Student: This site mixes acidic, basic and greasy side chains, so a binder has to satisfy charges while covering nonpolar surface. How can an antibody Fv do both on L-2-amino-thiazoline-4-carboxylic acid hydrolase from Absicoccus porci?

The target sequence is MPYIGGKKSIHNGEGGTYDCIFLFALYEALNHKPTMQDIYDLNCSVFLPSFEKLKKWKFIDANHALILRIIHFVFRVAAWMGRKDRKTETGFIMCVEPFVKTEGIHYRFDRCPIAEFAKAHHLLHLMPALCNGDYPAMEDLHATLIRKNTCANGDVCDYWIVGDKSEIAKTHPRKTDDAGYWYNKNL

The starting Fv is VH: EVQLVESGAEVKKPGSSVKVSCMASGGDFDSFTISWVRQAPGQGLEWMGGIYVHYGNTNYAQKFQGRVTITADASTSTVYMELSSLRSEDTAVYYCARIRTEDGPYGPGFALAVWGQGTTVTVSS VL: QSALTQPASLSGSPGQSITISCSGSSSDIGYLGFVSWYQQHPGKAPKLIIYDVSKRPSGVSDRLSGSKSGTTASLTISGLQAEDEADYYCSSAANPYEYVFGGGTKLTVL

Predicted starting complex, target first:
Amino acid sequence: MPYIGGKKSIHNGEGGTYDCIFLFALYEALNHKPTMQDIYDLNCSVFLPSFEKLKKWKFIDANHALILRIIHFVFRVAAWMGRKDRKTETGFIMCVEPFVKTEGIHYRFDRCPIAEFAKAHHLLHLMPALCNGDYPAMEDLHATLIRKNTCANGDVCDYWIVGDKSEIAKTHPRKTDDAGYWYNKNL
Amino acid sequence: EVQLVESGAEVKKPGSSVKVSCMASGGDFDSFTISWVRQAPGQGLEWMGGIYVHYGNTNYAQKFQGRVTITADASTSTVYMELSSLRSEDTAVYYCARIRTEDGPYGPGFALAVWGQGTTVTVSS
Amino acid sequence: QSALTQPASLSGSPGQSITISCSGSSSDIGYLGFVSWYQQHPGKAPKLIIYDVSKRPSGVSDRLSGSKSGTTASLTISGLQAEDEADYYCSSAANPYEYVFGGGTKLTVL
């Protein structure tokens, strides 16, 4: 397979793309297949320890406008540092919209190498278990993720992050579609 | 429980289009994934395409790409399948179907558990 | 167009067991495909009888069982009865809106 994400990509963090490929390989190798809930739980256990450091920083709270702006700036820097990945065949394509205080953070991935790998290897049925892990990852920031679709079930990972006590969070409850993907609908 | 009710039989001329409706009752329509499956007389089942209702994203079988359009209308809880440039070979019963969710969204497999009653489309000159 | 191969017809006597095969490629039935079976009586919509290779929905008789070995899935009907006379289709899907069906098997109970 062509390179996916790579250790030098800011979007790959602590090697998250390779962790997902390992989960796929483990799934294929096991004689008794784990359930989708098992895959989700394992994905969260790999992903959530990386956020344990953020729990120690109790001032990081997306309900505070200054903190939300700082988080947005971090995302803008990440997208800028990842520009080289756009030119690769399999790299992430991340776009972060300008910050609007009353709307929170809007960003998207126009290409996700994990989703492309799953499509190429007939592993799309595992992608809800991976993509839904994006939701608990925001909880340590006291944030709510609002999402319509991902690169796995659509063309884009369409993300909106707000403080979890905000009116926007309260009016966009999470739902589950027939395929198992979590999404949000405006009341 | 979820039920799917399709529109009535249609008789069409070659070269025209047909639009079959599939109205859902029960459940949360926004969350549904609906497939269309057809069956020509004396023939087997043939998958045509499907839709994620909440996003409107569709996927079509290669055979029908360019001739089929599947849409959804949340205000009426109805999915539509439109097939254009009809030929006599398109004479068939057209079914809409929803996947099995009784084991939860992470349940095993993607079996089609809820079926409409079928819509007969006859294409004749 | 049928990527899955089933026998066109089978017959059996009341009380016998019969097995309907469904063969495909490794990508259709093999390790990654989810197999389901449908029963269709004349003039009726298909009815799901087996999902995930071997599981039965509630209300489906325990006389019906499914299995898979390699790239071949099998539906077994034990204790054949007159109401088992129908068309039977296997199906494979790797995601919830992309399906492949077998050509169907007409089961006659003599």

Tutor: Every structure and effect on binding here comes from computation, not measurement. Binder residues carry HC or LC, for heavy or light chain, and unlabelled residues are the target's. Numbering runs sequentially along each chain.

Student: What does HC D28H + HC Y52V do?

Tutor: Predicted affinity is about unchanged, so the start remains the running best. HC H28 loses the aspartate's salt bridge to K175, and HC V52 gives up the tyrosine's packing on N153 and A179. Neither contact seems essential, though the edits could offset each other.

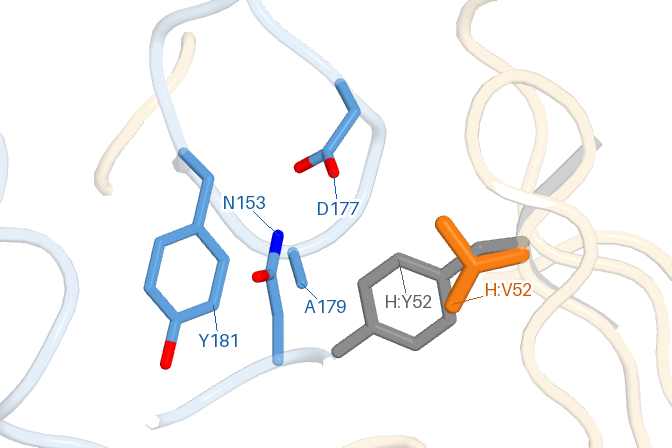
HC Y52V near N153, D177 and A179, with the old side chain gray, the new one orange and target residues blue. The close-ups each come from a single predicted structure, whose polar contacts are dashed; the discussion ignores those that don't recur across predictions.

Student: And HC Y52T + HC Y106F?

Tutor: Predicted affinity is higher, and this becomes the running best. HC F106 loses the hydroxyl's hydrogen bond to N132 but adds Q37 and Y40 to its packing around M36, P128 and A129. HC T52 only grazes D177, while LC Y97 now meets N153. Broader packing may help, but the credit belongs to the pair.

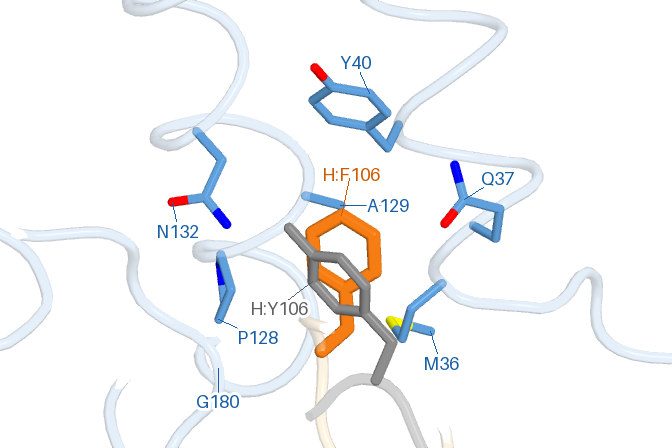
HC Y106F among M36, Q37, Y40, P128, A129 and N132.

Student: How does HC H54L + HC R100K fare?

Tutor: It is far less likely to bind, by the model, and has no reliable pose. HC R100 was only brushing D178, whereas HC H54 hydrogen-bonded to D177 and lay against Y183. Leucine cannot make that bond, a plausible cause.

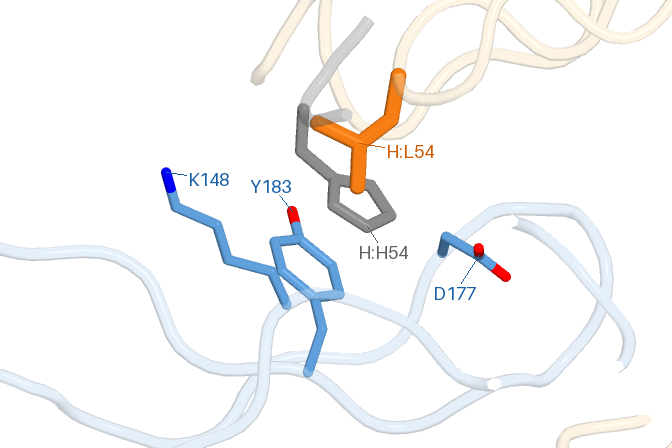
HC H54L beside K148, D177 and Y183.

Student: What about HC T101Y + LC F34L?

Tutor: This pair is predicted to boost binding and becomes the running best. Where threonine rested on D178, HC Y101 reaches M36, A179 and G180 and bonds backbone to backbone with D178. LC L34 keeps the contact with H125. The pose shifts, and HC D103 engages T35 and M36 as HC F106 withdraws. The larger ring may tie two patches together, though its effect isn't isolated.

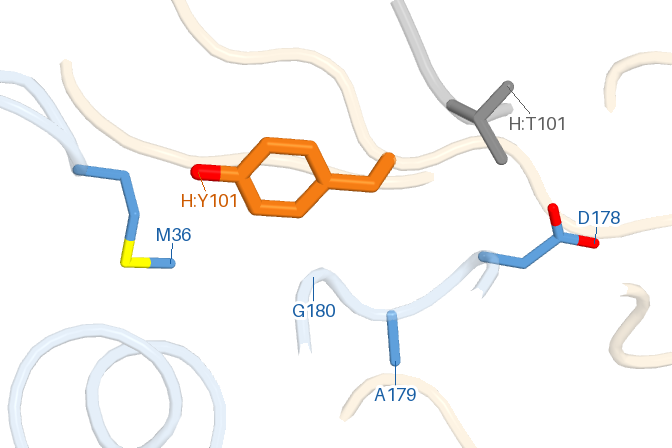
HC T101Y with M36, D178, A179 and G180, the old binder overlaid on the new pose.

Student: Suppose we take HC T52R + HC G107P?

Tutor: Predicted affinity is lower. HC R52 gains a hydrogen bond to the N153 backbone, and HC P107, like the glycine, hardly meets the target. But the binder moves, taking HC Y101 off M36 and costing HC H54 its packing on D177. Proline's rigidity or arginine's bulk could be responsible.

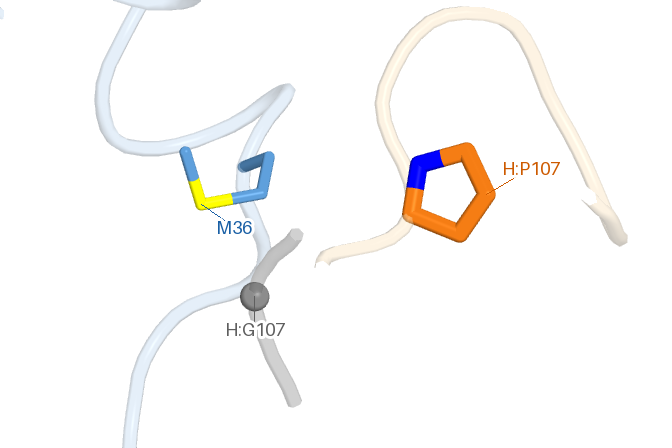
HC G107P near M36, the old binder overlaid on the new pose.

Student: What comes of HC H54W + HC D103Y?

Tutor: It is predicted to diminish binding sharply. In a shifted pose, HC W54 trades the D177 hydrogen bond for one to the K148 backbone. HC Y103 finds no lasting contact, whereas aspartate bonded to the backbone of M36 and Q37. Large rings seem poor substitutes for these compact polar groups.

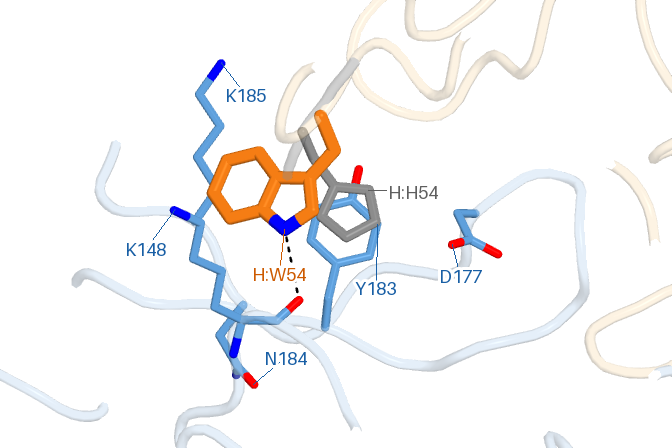
HC H54W with K148, D177, Y183 and K185.

Student: And HC Y101H + LC P96E?

Tutor: Predicted affinity is much lower. The pose changes, HC H101 meets T176 instead of spanning M36 to G180, and HC D103 comes loose. LC E96 loses proline's contact with A179, and its negative charge may be unwelcome near D177 and D178.

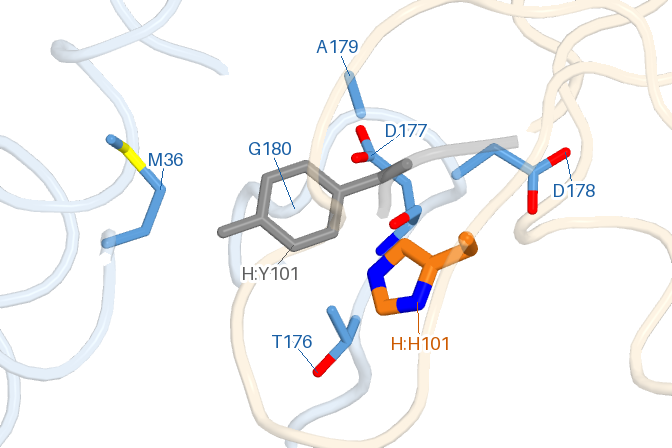
HC Y101H with M36 and the stretch from T176 to G180.

Student: What happens with HC F32Y + HC Y55W?

Tutor: The design is less likely to bind, by the model. HC Y32 still just skims D178, and HC W55 covers N149 and G154 as tyrosine did. Farther off, HC D103 loosens its hold on M36 and Q37. The local contacts don't explain the decline.

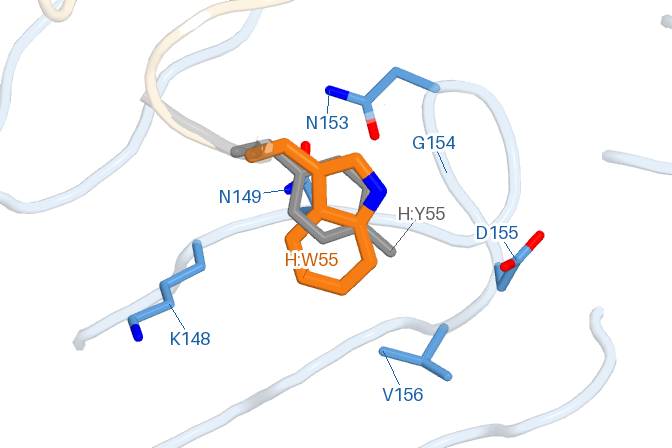
HC Y55W near K148, N149, N153 and G154.

Student: How about HC Y55F + HC Y101T?

Tutor: Predicted affinity is lower. HC F55 keeps N149 and G154 and adds K148. Threonine back at HC 101 makes no stable contact, and HC D103 slips from T35 and M36. That suggests the tyrosine at HC 101 matters, although HC F55 may contribute.

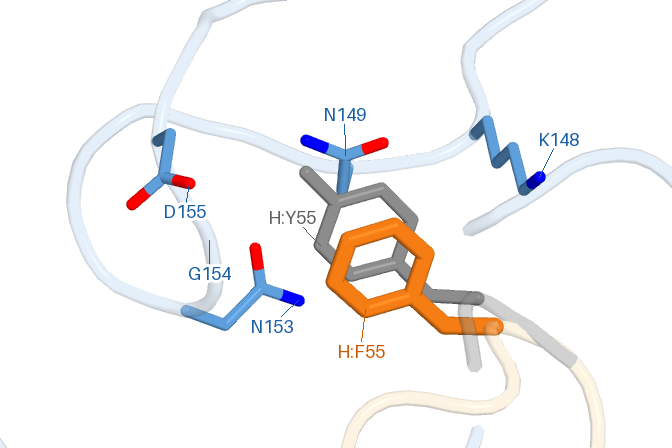
HC Y55F against K148, N149 and G154.

Student: What does HC S31R + HC R98F give?

Tutor: Predicted affinity is far lower, and the complex is too uncertain to interpret. HC S31 had backbone hydrogen bonds to D178 and Y183, a close approach that arginine may crowd. Phenylalanine at HC 98 cannot replace the salt bridge to D178.

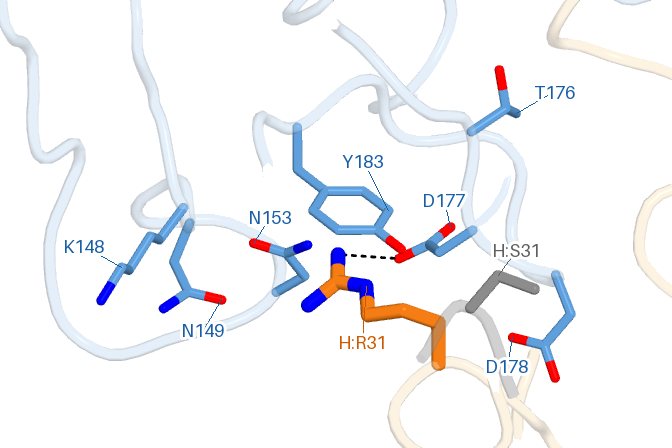
HC S31R near D177, D178 and Y183.

Student: And HC Y55F + LC Y97R?

Tutor: This is predicted to diminish binding greatly, with no trustworthy pose. LC Y97 had rested on N153 and A179, and HC Y55 on N149 and G154. Since HC F55 kept those contacts earlier, suspicion falls on swapping the LC ring for a flexible, charged chain.

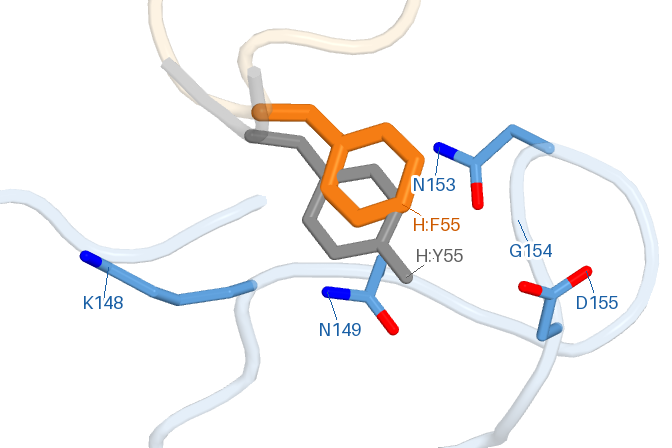
HC Y55F beside N149, N153 and G154.

Student: Where does HC R100N + HC Y101R lead?

Tutor: To a lower predicted affinity. HC N100 loses a marginal touch on D178. In a shifted pose, HC R101 lies along T176 to D178 and bonds to the D177 backbone, but it forms no salt bridge and abandons M36, as does HC D103. Positive charge apparently cannot replace the ring.

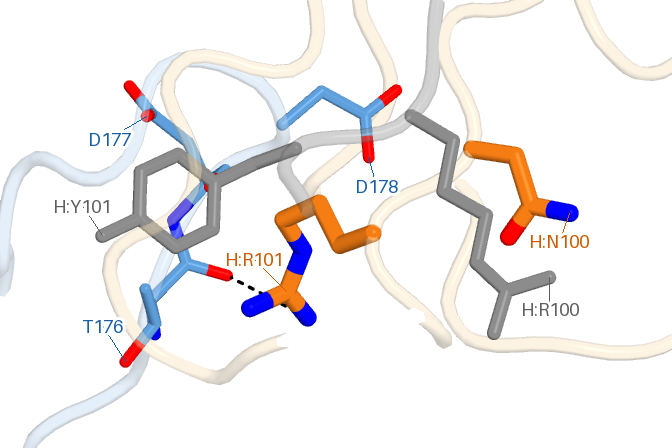
HC R100N + HC Y101R by T176, D177 and D178, the old binder overlaid on the new pose.

Student: What of HC D28S + HC G107Y?

Tutor: It is much less likely to bind, by the model, which finds no convincing pose. Serine cannot keep the salt bridges to K175 and K185. Yet losing HC D28 was tolerated earlier, so the likelier trouble is tyrosine crowding the space where glycine skirted Y27, P34 and T35.

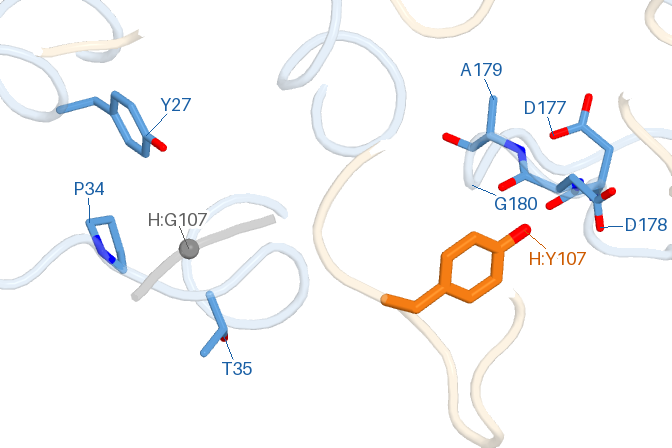
HC G107Y near Y27, P34 and T35, the variant overlaid on the earlier pose.

Student: And HC N57V + HC P108N?

Tutor: Predicted affinity is lower. HC V57 loses the hydrogen bond to the N153 backbone. HC N108 leaves Y27, M36 and L126, a largely nonpolar patch that probably suits proline better than an amide. The binder shifts, and HC Y101 loses contacts too.

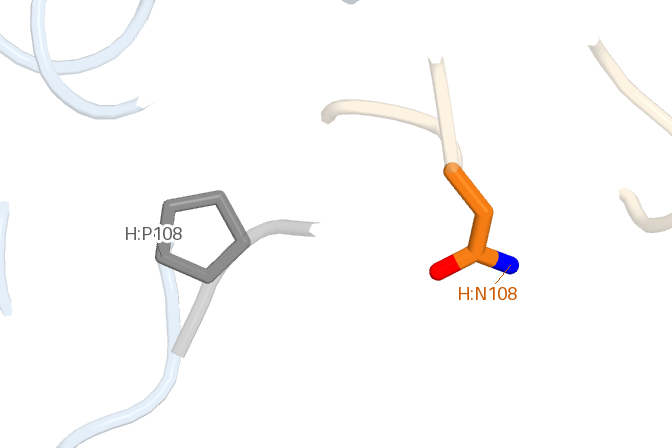
HC P108N, the old binder overlaid on the new pose, with no target residue near enough to draw.

Student: How does HC H54S + LC Y97T do?

Tutor: It is predicted to diminish binding substantially. HC S54 is polar but apparently too short to bond with D177 or cover Y183. LC T97 no longer reaches N153 or A179, and LC L34 lets go of H125.

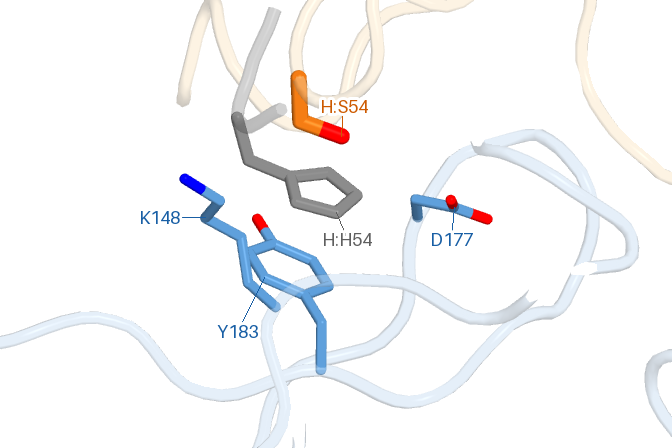
HC H54S with K148, D177 and Y183.

Student: What about HC P105Y + LC Y97N?

Tutor: Predicted affinity is lower. HC Y105 only brushes M36, much as proline brushed K33 and T35. LC N97 loses the ring's packing on N153 and A179, and the altered pose pulls HC Y101 from M36 and breaks its D178 bond. Either edit could drive that movement.

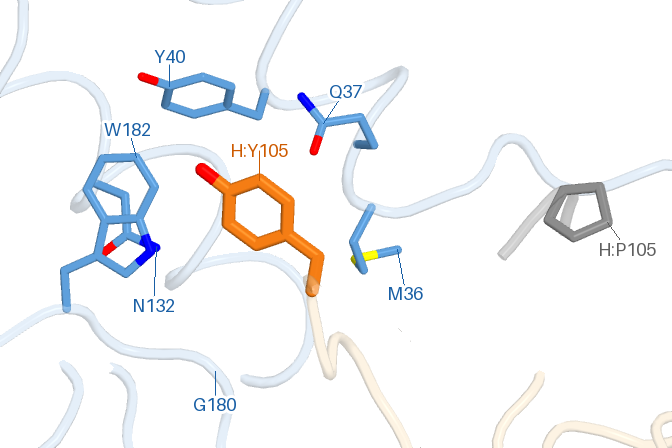
HC P105Y near M36, Q37 and Y40, the old binder overlaid on the new pose.

Student: And HC T33V + HC P108V?

Tutor: Predicted affinity is about level, so the running best stands. HC V33 retains the D178 hydrogen bond, which uses its backbone and needs no hydroxyl. HC V108 keeps M36 and L126, adds H125 and bonds through its backbone to Y27. Compact nonpolar residues seem acceptable at both positions.

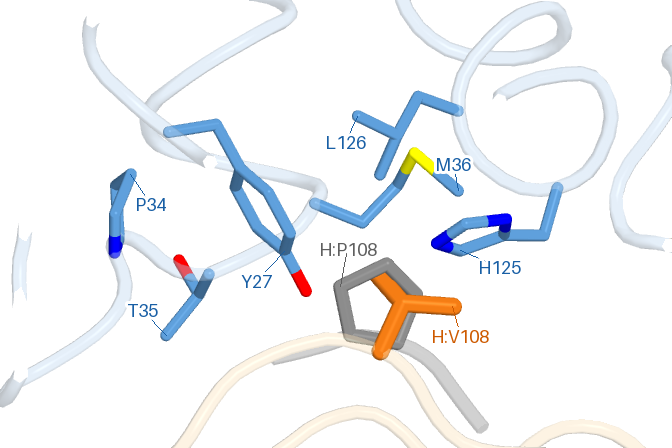
HC P108V among Y27, M36, H125 and L126.

Student: Which design comes out best overall?

Tutor: The one carrying HC Y52T + HC Y106F + HC T101Y + LC F34L. Its predicted affinity is far higher than the start's, with moderate confidence in the interface.

Its sequence is VH: EVQLVESGAEVKKPGSSVKVSCMASGGDFDSFTISWVRQAPGQGLEWMGGITVHYGNTNYAQKFQGRVTITADASTSTVYMELSSLRSEDTAVYYCARIRYEDGPFGPGFALAVWGQGTTVTVSS VL: QSALTQPASLSGSPGQSITISCSGSSSDIGYLGLVSWYQQHPGKAPKLIIYDVSKRPSGVSDRLSGSKSGTTASLTISGLQAEDEADYYCSSAANPYEYVFGGGTKLTVL

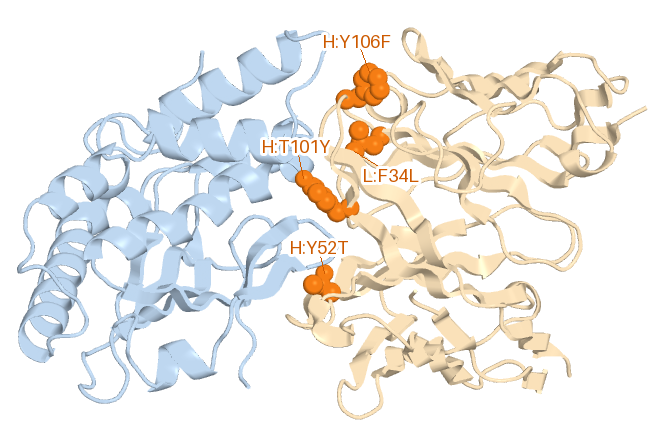
The final complex, target pale blue and binder pale orange, with changed side chains as orange spheres.

Student: So what does this target want?

Tutor: The predictions favor a firm hold on the D177 to G180 stretch. That means histidine at HC 54 for D177, arginine at HC 98 for D178, and backbone hydrogen bonds from HC 31, HC 33 and HC 101. They favor tyrosine at HC 101, spanning M36 and A179, and at LC 97, covering N153 and A179. Around M36, they prefer aspartate at HC 103 to bond with the target's backbone, and proline or valine at HC 108.

They disfavor bulky or rigid replacements for HC G107, negative charge at LC 96, and exchanging those key rings for small or charged side chains. A new hydrogen bond seems a poor bargain when the shifted pose loses established contacts. Because every edit comes paired, each single-position preference remains an inference.